# Side-chain swaps in a nanobody against a Mycolicibacterium methyltransferase domain

The surface this nanobody covers is made of helices and loops on a methyltransferase domain-containing protein from *Mycolicibacterium elephantis*. It presents a lysine near the amino terminus, a loop bearing a tyrosine and an arginine, and a polar helix face.

Target sequence: MWKDALVETFMAPYCVGAAVVEIAPGYGRWSEFLVDSARSVVLVDINENCLNTCRQRFGHLDHVEYQLGDGQSVPAADGCVDFVWSFDSFVHMDAEVVRSYIFEIGRVLRPGGSAVVHHADKRGWSLALAPLTCRLGTVGRVVQQVASQGRLRDDGNRSNVTGEMVAGWAADAGMSVTQTDSWGEAGEYTVAKYRDLISVLQKPFA

Starting nanobody (VHH, 112 residues): EVQLVESGGGLVQAGGSLRLSCVASGIDIEGRLMAWYRQPPGNERDWVATIFDDDIDYADSVKGRFTVSRDNAKNTLYLQMNSLEPEDTATYYCWDNDSNIWGQGTLVTVSS

Here is the predicted structure of the unmutated complex.
Amino acid sequence: MWKDALVETFMAPYCVGAAVVEIAPGYGRWSEFLVDSARSVVLVDINENCLNTCRQRFGHLDHVEYQLGDGQSVPAADGCVDFVWSFDSFVHMDAEVVRSYIFEIGRVLRPGGSAVVHHADKRGWSLALAPLTCRLGTVGRVVQQVASQGRLRDDGNRSNVTGEMVAGWAADAGMSVTQTDSWGEAGEYTVAKYRDLISVLQKPFA
Amino acid sequence: EVQLVESGGGLVQAGGSLRLSCVASGIDIEGRLMAWYRQPPGNERDWVATIFDDDIDYADSVKGRFTVSRDNAKNTLYLQMNSLEPEDTATYYCWDNDSNIWGQGTLVTVSS
């Protein structure tokens, strides 16, 4: 139910007959929906075990390709991709990695192409610490950064990326962005409890 | 150090059942993306099932016969295997996505 609603809302409008890239498919949780309607699918992941799992699941299909990634680039030529999908994955990536993928998405998307990415929005987490940091000044910033390197940076292995950062990177890469944390007819499904967002990136028509 | 230790494998006749356990140390398994894989003799490692929060996905070959669960208090992931078939014969591995750590495996042999 929640997966079907996610697919209907964020995937189906863009993937029918499309040349698709999925970044970090994992075991192919979302890939199974992409392969049903896309013209072609390239699965790129840095985890070889995950790609091997996807090969096991989809290897009988002629329109699916598998690329071992480098963690920063998308293996596609400029302007040749219709749709980029990534879900459950950017939430675990450092800001530098997410930024690199946003710029690569802008590069590979065809004019009028789209991307959907699920990423962190840790703005609220930073606000929770702001009063202490303000009272401690520069020393408070150093202590917070040391804790972040040990514990806060490892707070469930989730990214410290914000929606504003993603929107800024998308704009710099020549894309507009629409951000939401919910889907379903009554908004009953959400990633807000994880302090995440879903960003729809759109490259203008030429 | 993350460590995963599988147990519960053995010899069973076709139609039988086994429950595999994966005891974790160095991580708290609650809510984590973890999986079961199996390696049949002379073959590559095959995906069996994945659990993430309360969402569980199964390979088509095991759907309806295998069930994944976890006991957070014991820090243990389980694979309940029912209606076992000879093609289920394999070494079964537990895997944690975030650490990319595998267990040592437990052998399951299903005889006709």
């Amino acid at each position: 139910m929640w997966k079907d609603a996610l697919v209907e809302t964020f995937m189906a409008p863009y993937c029918v007959g499309a040349a698709v890239v999925e970044i970090a498919p994992g075991y192919g949780r979302w890939s199974e929906f992409l392969v049903d309607s896309a013209r072609s699918v390239v699965l790129v992941d840095i985890n070889e075990n995950c790609l091997n799992t996807c090969r096991q699941r989809f290897g009988h299909l002629d329109h699916v390709e598998y690329q071992l990634g480098d963690g920063q680039s998308v293996p596609a030529a400029d302007g040749c991709v219709d749709f980029v999908w990534s879900f459950d994955s950017f939430v675990h990536m450092d800001a530098e990695v997410v930024r690199s993928y946003i710029f690569e998405i802008g590069r590979v998307l065809r004019p009028g192409g789209s991307a959907v990415v699920h990423h962190a929005d840790k703005r609220g987490w930073s606000l929770a610490l702001a009063p202490l940091t303000c009272r401690l000044g520069t020393v408070g910033r150093v202590v917070q950064q040391v804790a972040s390197q040990g514990r806060l940076r490892d707070d469930g292995n989730r990214s410290n990326v914000t929606g504003e950062m993603v929107a800024g990177w998308a704009a710099d890469a020549g894309m507009s962005v629409t951000q939401t944390d919910s889907w379903g007819e009554a908004g009953e499904y959400t990633v807000a409890k994880y302090r995440d967002l879903i960003s729809v990136l759109q490259k203008p028509f030429a | 150090e993350v460590q995963l230790v599988e147990s519960g494998g053995g010899l069973v006749q076709a139609g039988g059942s086994l429950r595999l356990s994966c005891v974790a140390s160095g991580i708290d398994i609650e809510g984590r993306l973890m999986a079961w894989y199996r390696q049949p003799p002379g073959n590559e490692r095959d995906w069996v099932a994945t659990i993430f929060d309360d969402d569980i996905d199964y390979a088509d070959s095991v759907k309806g016969r295998f069930t994944v669960s976890r006991d957070n208090a014991k820090n243990t992931l389980y694979l309940q295997m029912n209606s076992l078939e000879p093609e289920d014969t394999a070494t079964y591995y537990c895997w944690d996505n975030d650490s990319n750590i595998w267990g040592q495996g437990t052998l399951v042999t299903v005889s006709s």

Structures and binding changes alike come from computer prediction, not laboratory measurement. Numbering runs sequentially along each chain and follows no antibody scheme.

At the start, binder framework residues Tyr37, Trp47 and Trp102 cover the target helix carrying Asn49, Thr53, Gln56 and Arg57. Binder Trp47, Thr50 and Asp57 surround target Tyr27. Binder Asp55 forms salt bridges with target Lys3 and Arg29, and Asp57 shares that lysine. Each round applies one or more swaps to the incumbent, the best design so far.

## Round 1: p.Asp55Ile

For the p.Asp55Ile variant, the predicted strength of binding shrinks sharply. Isoleucine at this CDR2 position cannot keep the salt bridges to target Lys3 and Arg29, which probably explains why no reliable complex emerges. The starting design remains the incumbent.

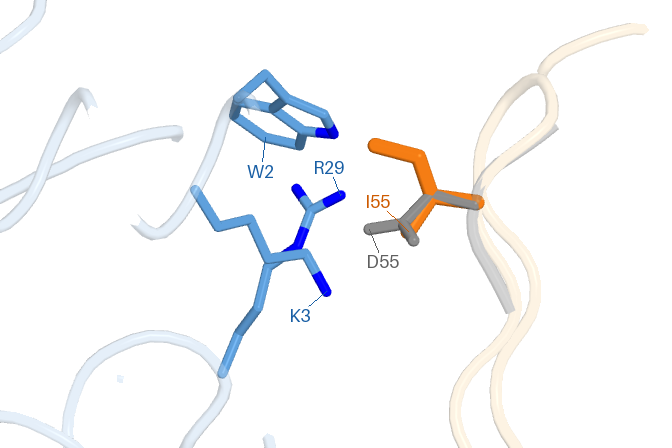
The p.Asp55Ile variant is overlaid on the earlier pose, with the old side chain gray, the new one orange, and target Trp2, Lys3 and Arg29 blue. These views use one predicted model apiece and draw its polar contacts as dashes; some don't hold up in repeat predictions, and the text doesn't count them.

## Round 2: p.Asp55Tyr

With p.Asp55Tyr in place, the binder is predicted to fall far short of the incumbent. Tyrosine can hydrogen-bond and stack against cations, but it apparently cannot stand in for a negative charge beside target Lys3 and Arg29. The binder's placement becomes uncertain, and the swap is dropped.

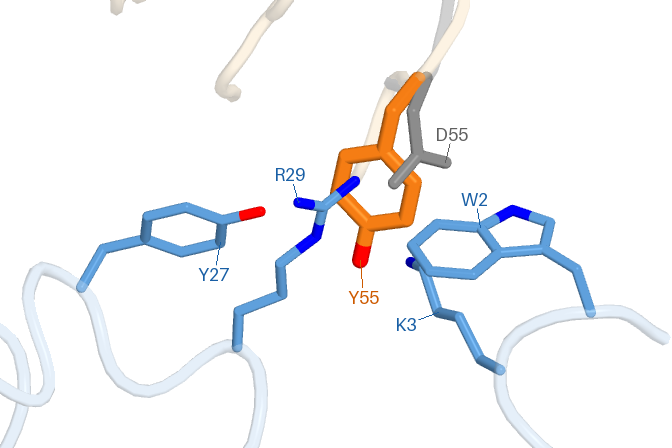
The p.Asp55Tyr variant is overlaid on the earlier pose beside target Trp2, Lys3, Tyr27 and Arg29.

## Round 3: p.Arg32Gln

Computed binding deteriorates greatly after p.Arg32Gln, so the incumbent stays. Binder Arg32, in CDR1, has no stable partner on the target, yet the glutamine variant cannot be placed reliably. The contacts do not explain this loss.

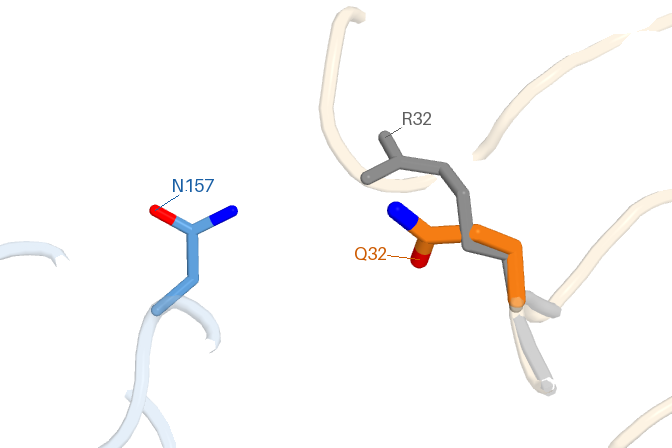
The p.Arg32Gln variant is overlaid on the earlier pose near target Asn157.

## Round 4: p.Phe52Asp

The modeled complex suggests that p.Phe52Asp tightens binding. The CDR2 phenylalanine only grazes target Arg29 and Asp88, whereas aspartate rests against Arg29 and forms a salt bridge with it. Closer engagement of the arginine may supply the gain, though the binder also shifts position. This variant becomes the incumbent.

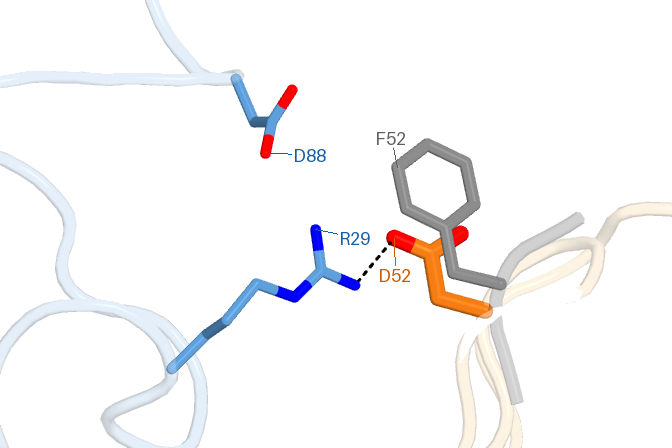
The p.Phe52Asp swap is shown with target Arg29 and Asp88.

## Round 5: p.Leu33Gln

In this model, p.Leu33Gln appears to leave the binder better at binding the target. Leucine in CDR1 hardly reaches target Tyr27, but glutamine lies against it, and binder Tyr37 gains packing against target Asn49. A longer, polar side chain plausibly suits the rim of a surface tyrosine. The swap is carried forward.

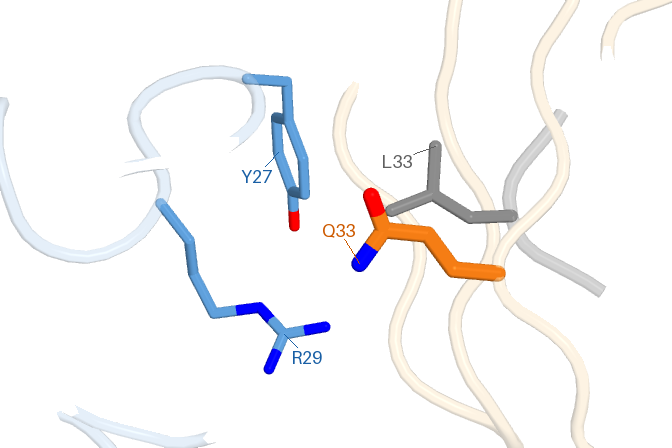
The p.Leu33Gln swap is shown with target Tyr27 and Arg29.

## Round 6: p.Asp28Thr

For the p.Asp28Thr variant, predicted binding persists at about the same strength. The binder shifts, but neither side chain at this CDR1 position holds a lasting target contact, which may explain the tolerance. The incumbent keeps Asp28.

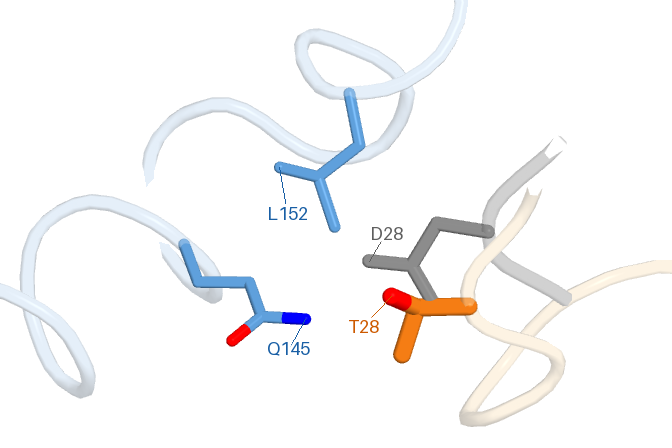
The p.Asp28Thr swap is shown with target Gln145 and Leu152.

## Round 7: p.Trp95Arg

With p.Trp95Arg in place, the binder is expected to underperform the incumbent badly. Binder Trp95, in CDR3, rests against target Asn49, while the arginine variant has no trustworthy placement. A flexible cation is probably a poor substitute for a broad, rigid ring. Tryptophan stays.

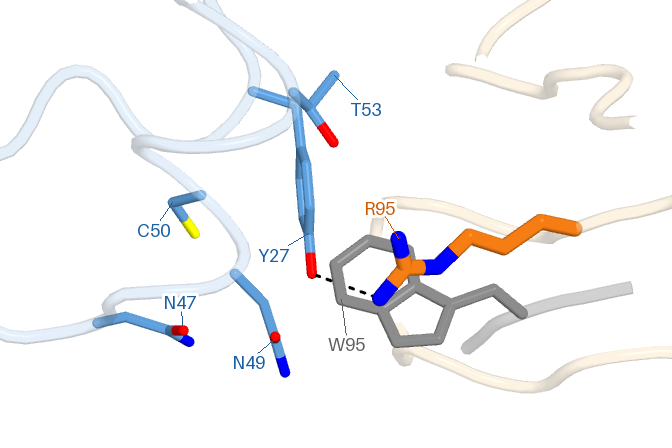
The p.Trp95Arg swap is shown with target Tyr27, Asn47, Asn49, Cys50 and Thr53.

## Round 8: p.Thr50His

Modeled binding deteriorates steeply after p.Thr50His, and the swap is discarded. Histidine at this CDR2 position still meets target Tyr27, as threonine does. However, binder Gln33 loses its packing against that tyrosine, and binder Trp95 its packing against target Asn49. The bulkier ring seems to keep its own contact at its neighbors' expense.

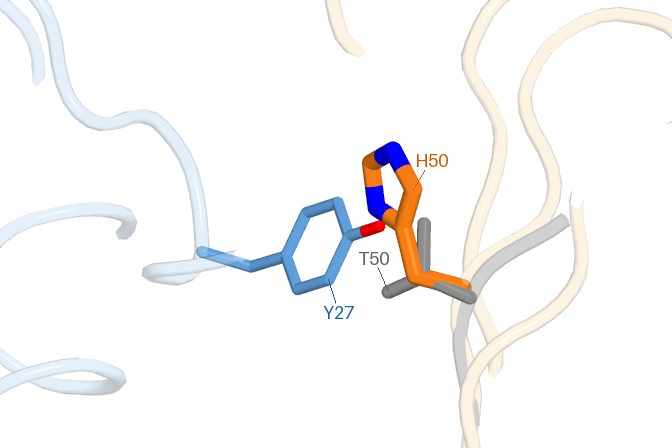
The p.Thr50His swap is shown with target Tyr27.

## Round 9: p.Asp55Thr/p.Asp57Asn

The modeling suggests that p.Asp55Thr/p.Asp57Asn greatly loosens binding. In the incumbent, both CDR2 aspartates pair with target Lys3. Binder Asp55 also engages target Arg29 and Trp2, while Asp57 hydrogen-bonds to target Tyr27. The neutral pair yields no dependable complex and is dropped. Lost charge is a likely cause, but this round cannot divide the blame.

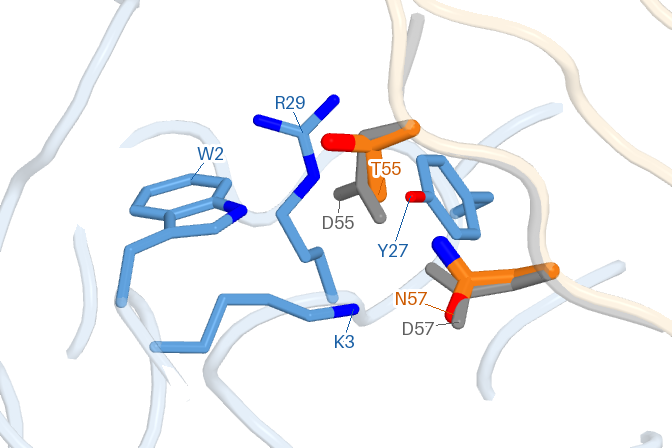
The p.Asp55Thr/p.Asp57Asn variant is overlaid on the earlier pose beside target Trp2, Lys3, Tyr27 and Arg29.

## Round 10: p.Asp55Ser

In this model, p.Asp55Ser leaves the binder far worse at binding. Serine gives up both salt bridges and merely brushes target Trp2, Lys3 and Arg29. Binder Asp57 picks up a bridge to Arg29, but binder Asp52 loses its packing there. Small size and polarity seem insufficient without the charge, and the incumbent stands.

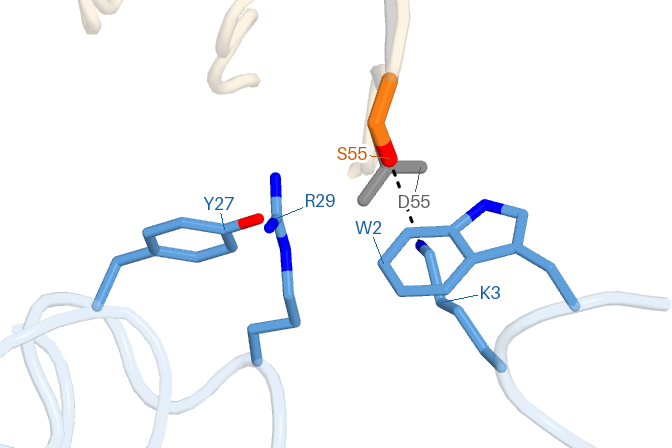
The p.Asp55Ser swap is shown with target Trp2, Lys3, Tyr27 and Arg29.

## Round 11: p.Asp57Gln

For the p.Asp57Gln variant, computed binding strength shrinks drastically. Binder Asp57 pairs with target Lys3 and both touches and hydrogen-bonds to target Tyr27. With the longer, neutral glutamine, the bound arrangement is unresolved. Either length or charge could be responsible, and aspartate is retained.

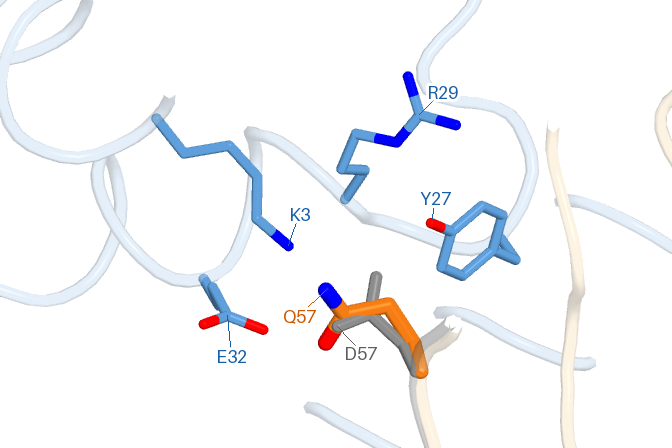
The p.Asp57Gln variant is overlaid on the earlier pose beside target Lys3, Tyr27, Arg29 and Glu32.

## Round 12: p.Asp52Val/p.Asp98Leu

With p.Asp52Val/p.Asp98Leu in place, the binder is predicted to outbind the incumbent. Each outgoing aspartate lies near a like charge: binder Asp52 near target Asp88, and binder Asp98, in CDR3, near target Asp154. Valine keeps the packing against target Arg29 without the salt bridge, and leucine settles against target His92. Binder Asp57 loses its bridge to target Lys3.

Reduced repulsion and new packing plausibly outweigh the lost bridges, although neither swap can be credited alone. Both enter the incumbent.

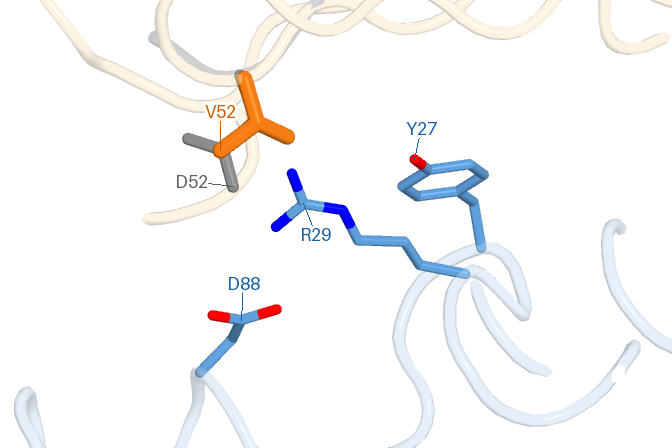
The p.Asp52Val swap is shown with target Tyr27, Arg29 and Asp88.

## Round 13: p.Asp57Glu

Predicted binding remains comparable after p.Asp57Glu, so the incumbent is unchanged. Glutamate still lies against target Tyr27 and near the like charge of target Glu32, but trades the tyrosine hydrogen bond for packing and a salt bridge with target Arg57. Binder Trp47 moves its packing from target Tyr27 to Gln56, binder Val52 reaches Tyr27, and binder Trp95 leaves target Asn49.

Glutamate and glutamine are similar in length, so the loss in round 11 more likely reflects charge, though the two rounds start from different incumbents.

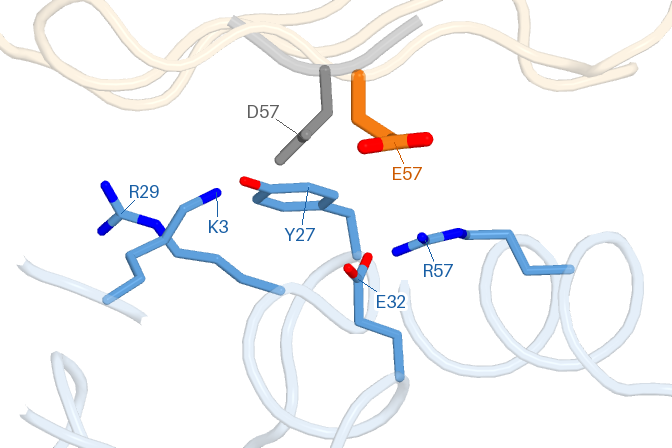
The p.Asp57Glu swap is shown with target Lys3, Tyr27, Arg29, Glu32 and Arg57.

## Round 14: p.Asp55Trp

The modeling suggests that p.Asp55Trp severely loosens binding. Aspartate provides both packing and charge pairing with target Lys3 and Arg29, whereas the tryptophan variant finds no convincing fit. Extra surface apparently cannot repay the missing carboxylate, and the swap is rejected.

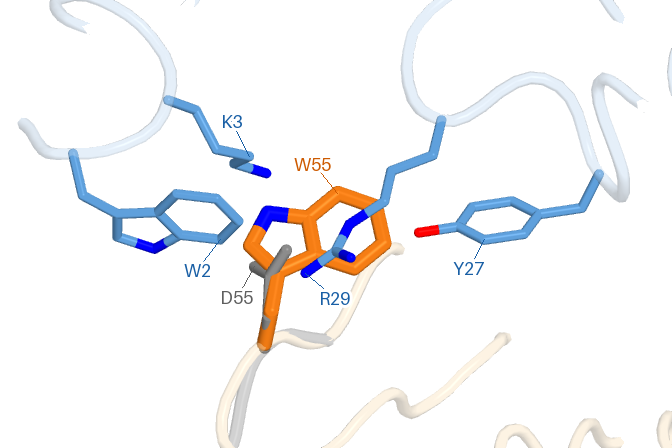
The p.Asp55Trp variant is overlaid on the earlier pose beside target Trp2, Lys3, Tyr27 and Arg29.

## Round 15: p.Arg32Thr/p.Asp53Phe

In this model, p.Arg32Thr/p.Asp53Phe appears to leave the binder much worse at binding. Binder Arg32 only skims target Asp155, and binder Asp53, in CDR2, only skims target Tyr194. Such faint contacts do not explain why the variant's placement becomes unreliable, and neither swap is isolated. Both are dropped.

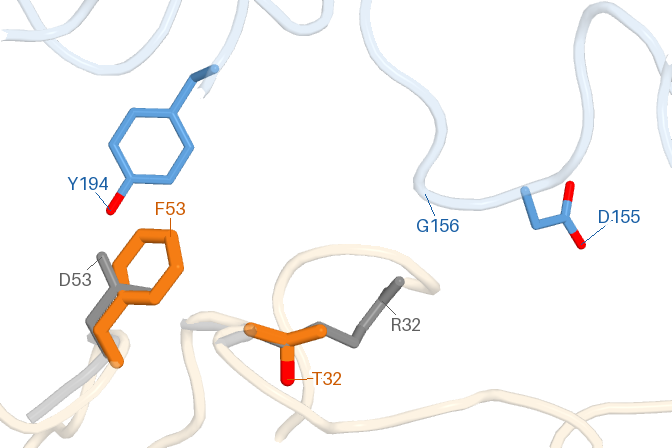
The p.Arg32Thr/p.Asp53Phe variant is overlaid on the earlier pose beside target Asp155, Gly156 and Tyr194.

## Round 16: p.Asp53Val/p.Asp57Leu

For the p.Asp53Val/p.Asp57Leu variant, expected binding strength shrinks by a wide margin. Two CDR2 acids become hydrophobic, and no credible complex results. Binder Asp53 scarcely meets target Tyr194, while Asp57 makes a hydrogen bond to target Tyr27 that a leucine side chain cannot. Losing the acid at 57 fits earlier rounds, but valine may also contribute. The incumbent holds.

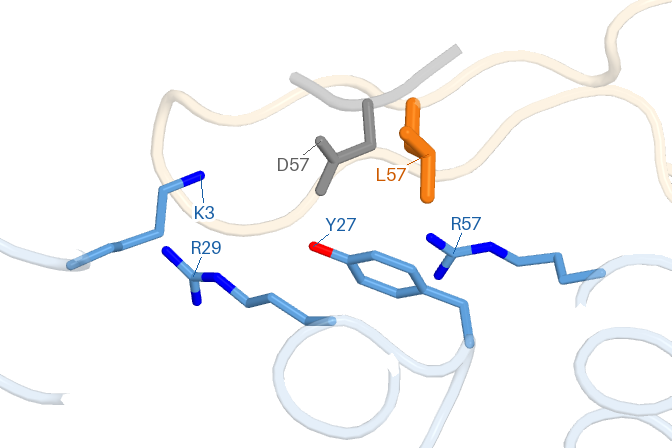
The p.Asp57Leu swap is shown with target Lys3, Tyr27, Arg29 and Arg57.

## Round 17: p.Trp95His

With p.Trp95His in place, predicted binding falls far below the incumbent's. Tryptophan covers target Asn47 and Asn49, whereas histidine touches and hydrogen-bonds to target Tyr27 in a shifted complex. Binder Ala35 and Asn97 also reach that tyrosine, but binder Trp47 loses its packing there and Asp57 its hydrogen bond. Binder Tyr37 loses its packing against target Asn49. The new contacts seem a poor exchange for the old, and tryptophan stays.

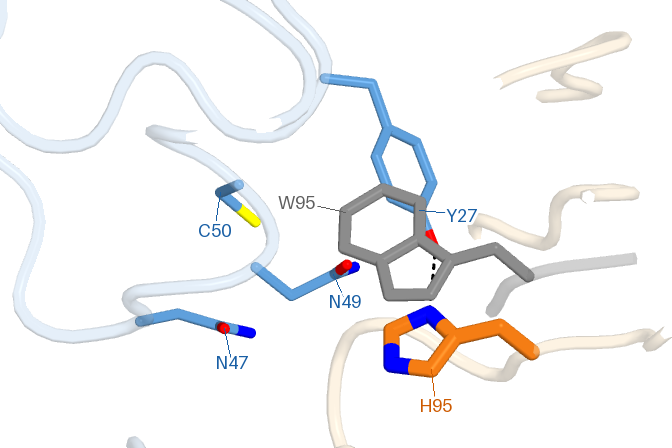
The p.Trp95His swap is shown with target Tyr27, Asn47, Asn49 and Cys50.

## Round 18: p.Arg32Tyr

Computed binding remains about level after p.Arg32Tyr. Arginine's glancing contact with target Asp155 gives way to tyrosine packing against target Asn157, and binder Asp57 regains its salt bridge to target Lys3. Positive charge therefore seems dispensable at binder position 32, but the swap brings no clear gain and is not kept.

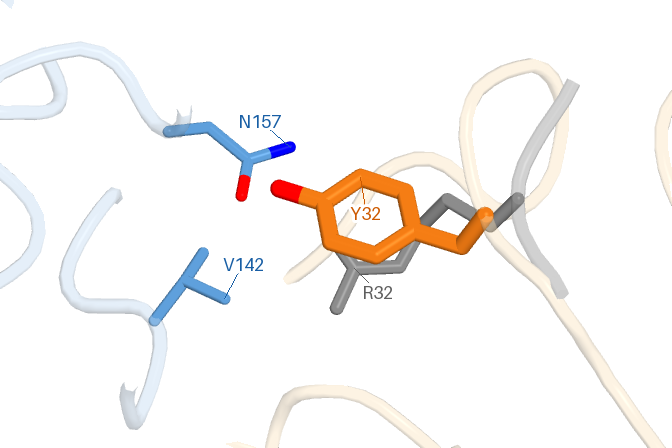
The p.Arg32Tyr swap is shown with target Val142 and Asn157, with the old binder overlaid on the new pose.

## The final design

The best design is the incumbent from round 12, which differs from the start by p.Leu33Gln/p.Phe52Val/p.Asp98Leu. It is predicted to bind far better than the starting nanobody, and its interface is modeled with confidence.

Final sequence: EVQLVESGGGLVQAGGSLRLSCVASGIDIEGRQMAWYRQPPGNERDWVATIVDDDIDYADSVKGRFTVSRDNAKNTLYLQMNSLEPEDTATYYCWDNLSNIWGQGTLVTVSS

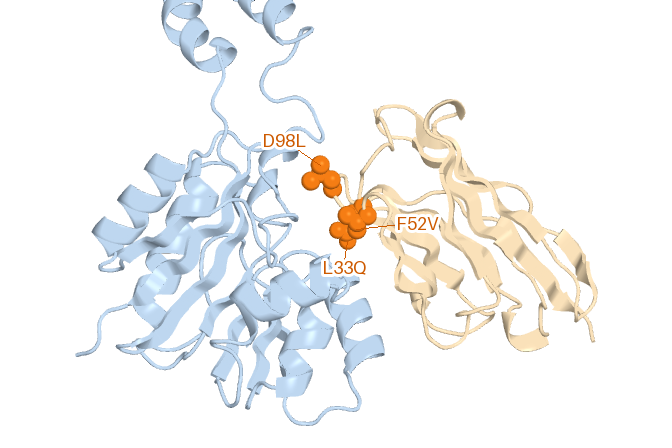
The whole final complex shows the target in pale blue and the binder in pale orange, with the side chains changed by p.Leu33Gln/p.Phe52Val/p.Asp98Leu as orange spheres.

## What this target wants from a binder

The predictions favor precisely placed acids in CDR2. Binder Asp55 pairs with target Lys3 and Arg29, and every neutral replacement tried fares far worse. Binder position 57 accepts aspartate or glutamate. Acids are less favored near target Asp88 and Asp154: the preferred combination is binder Val52 and Leu98, packed against target Arg29 and His92.

Around target Tyr27, the predictions favor binder Gln33 and a compact Thr50. Against target Asn47 and the adjoining helix, they favor the large ring of binder Trp95. Binder Tyr37, Trp47, Asn100 and Trp102 complete that face, although no round tests them.

The changes to avoid, on this computed evidence, are neutralizing binder position 55 or 57, enlarging Thr50 to histidine, and replacing Trp95 with arginine or histidine. Binder position 32 also deserves caution despite its sparse contacts, since tyrosine is tolerated there but glutamine, tried on the starting design, is not.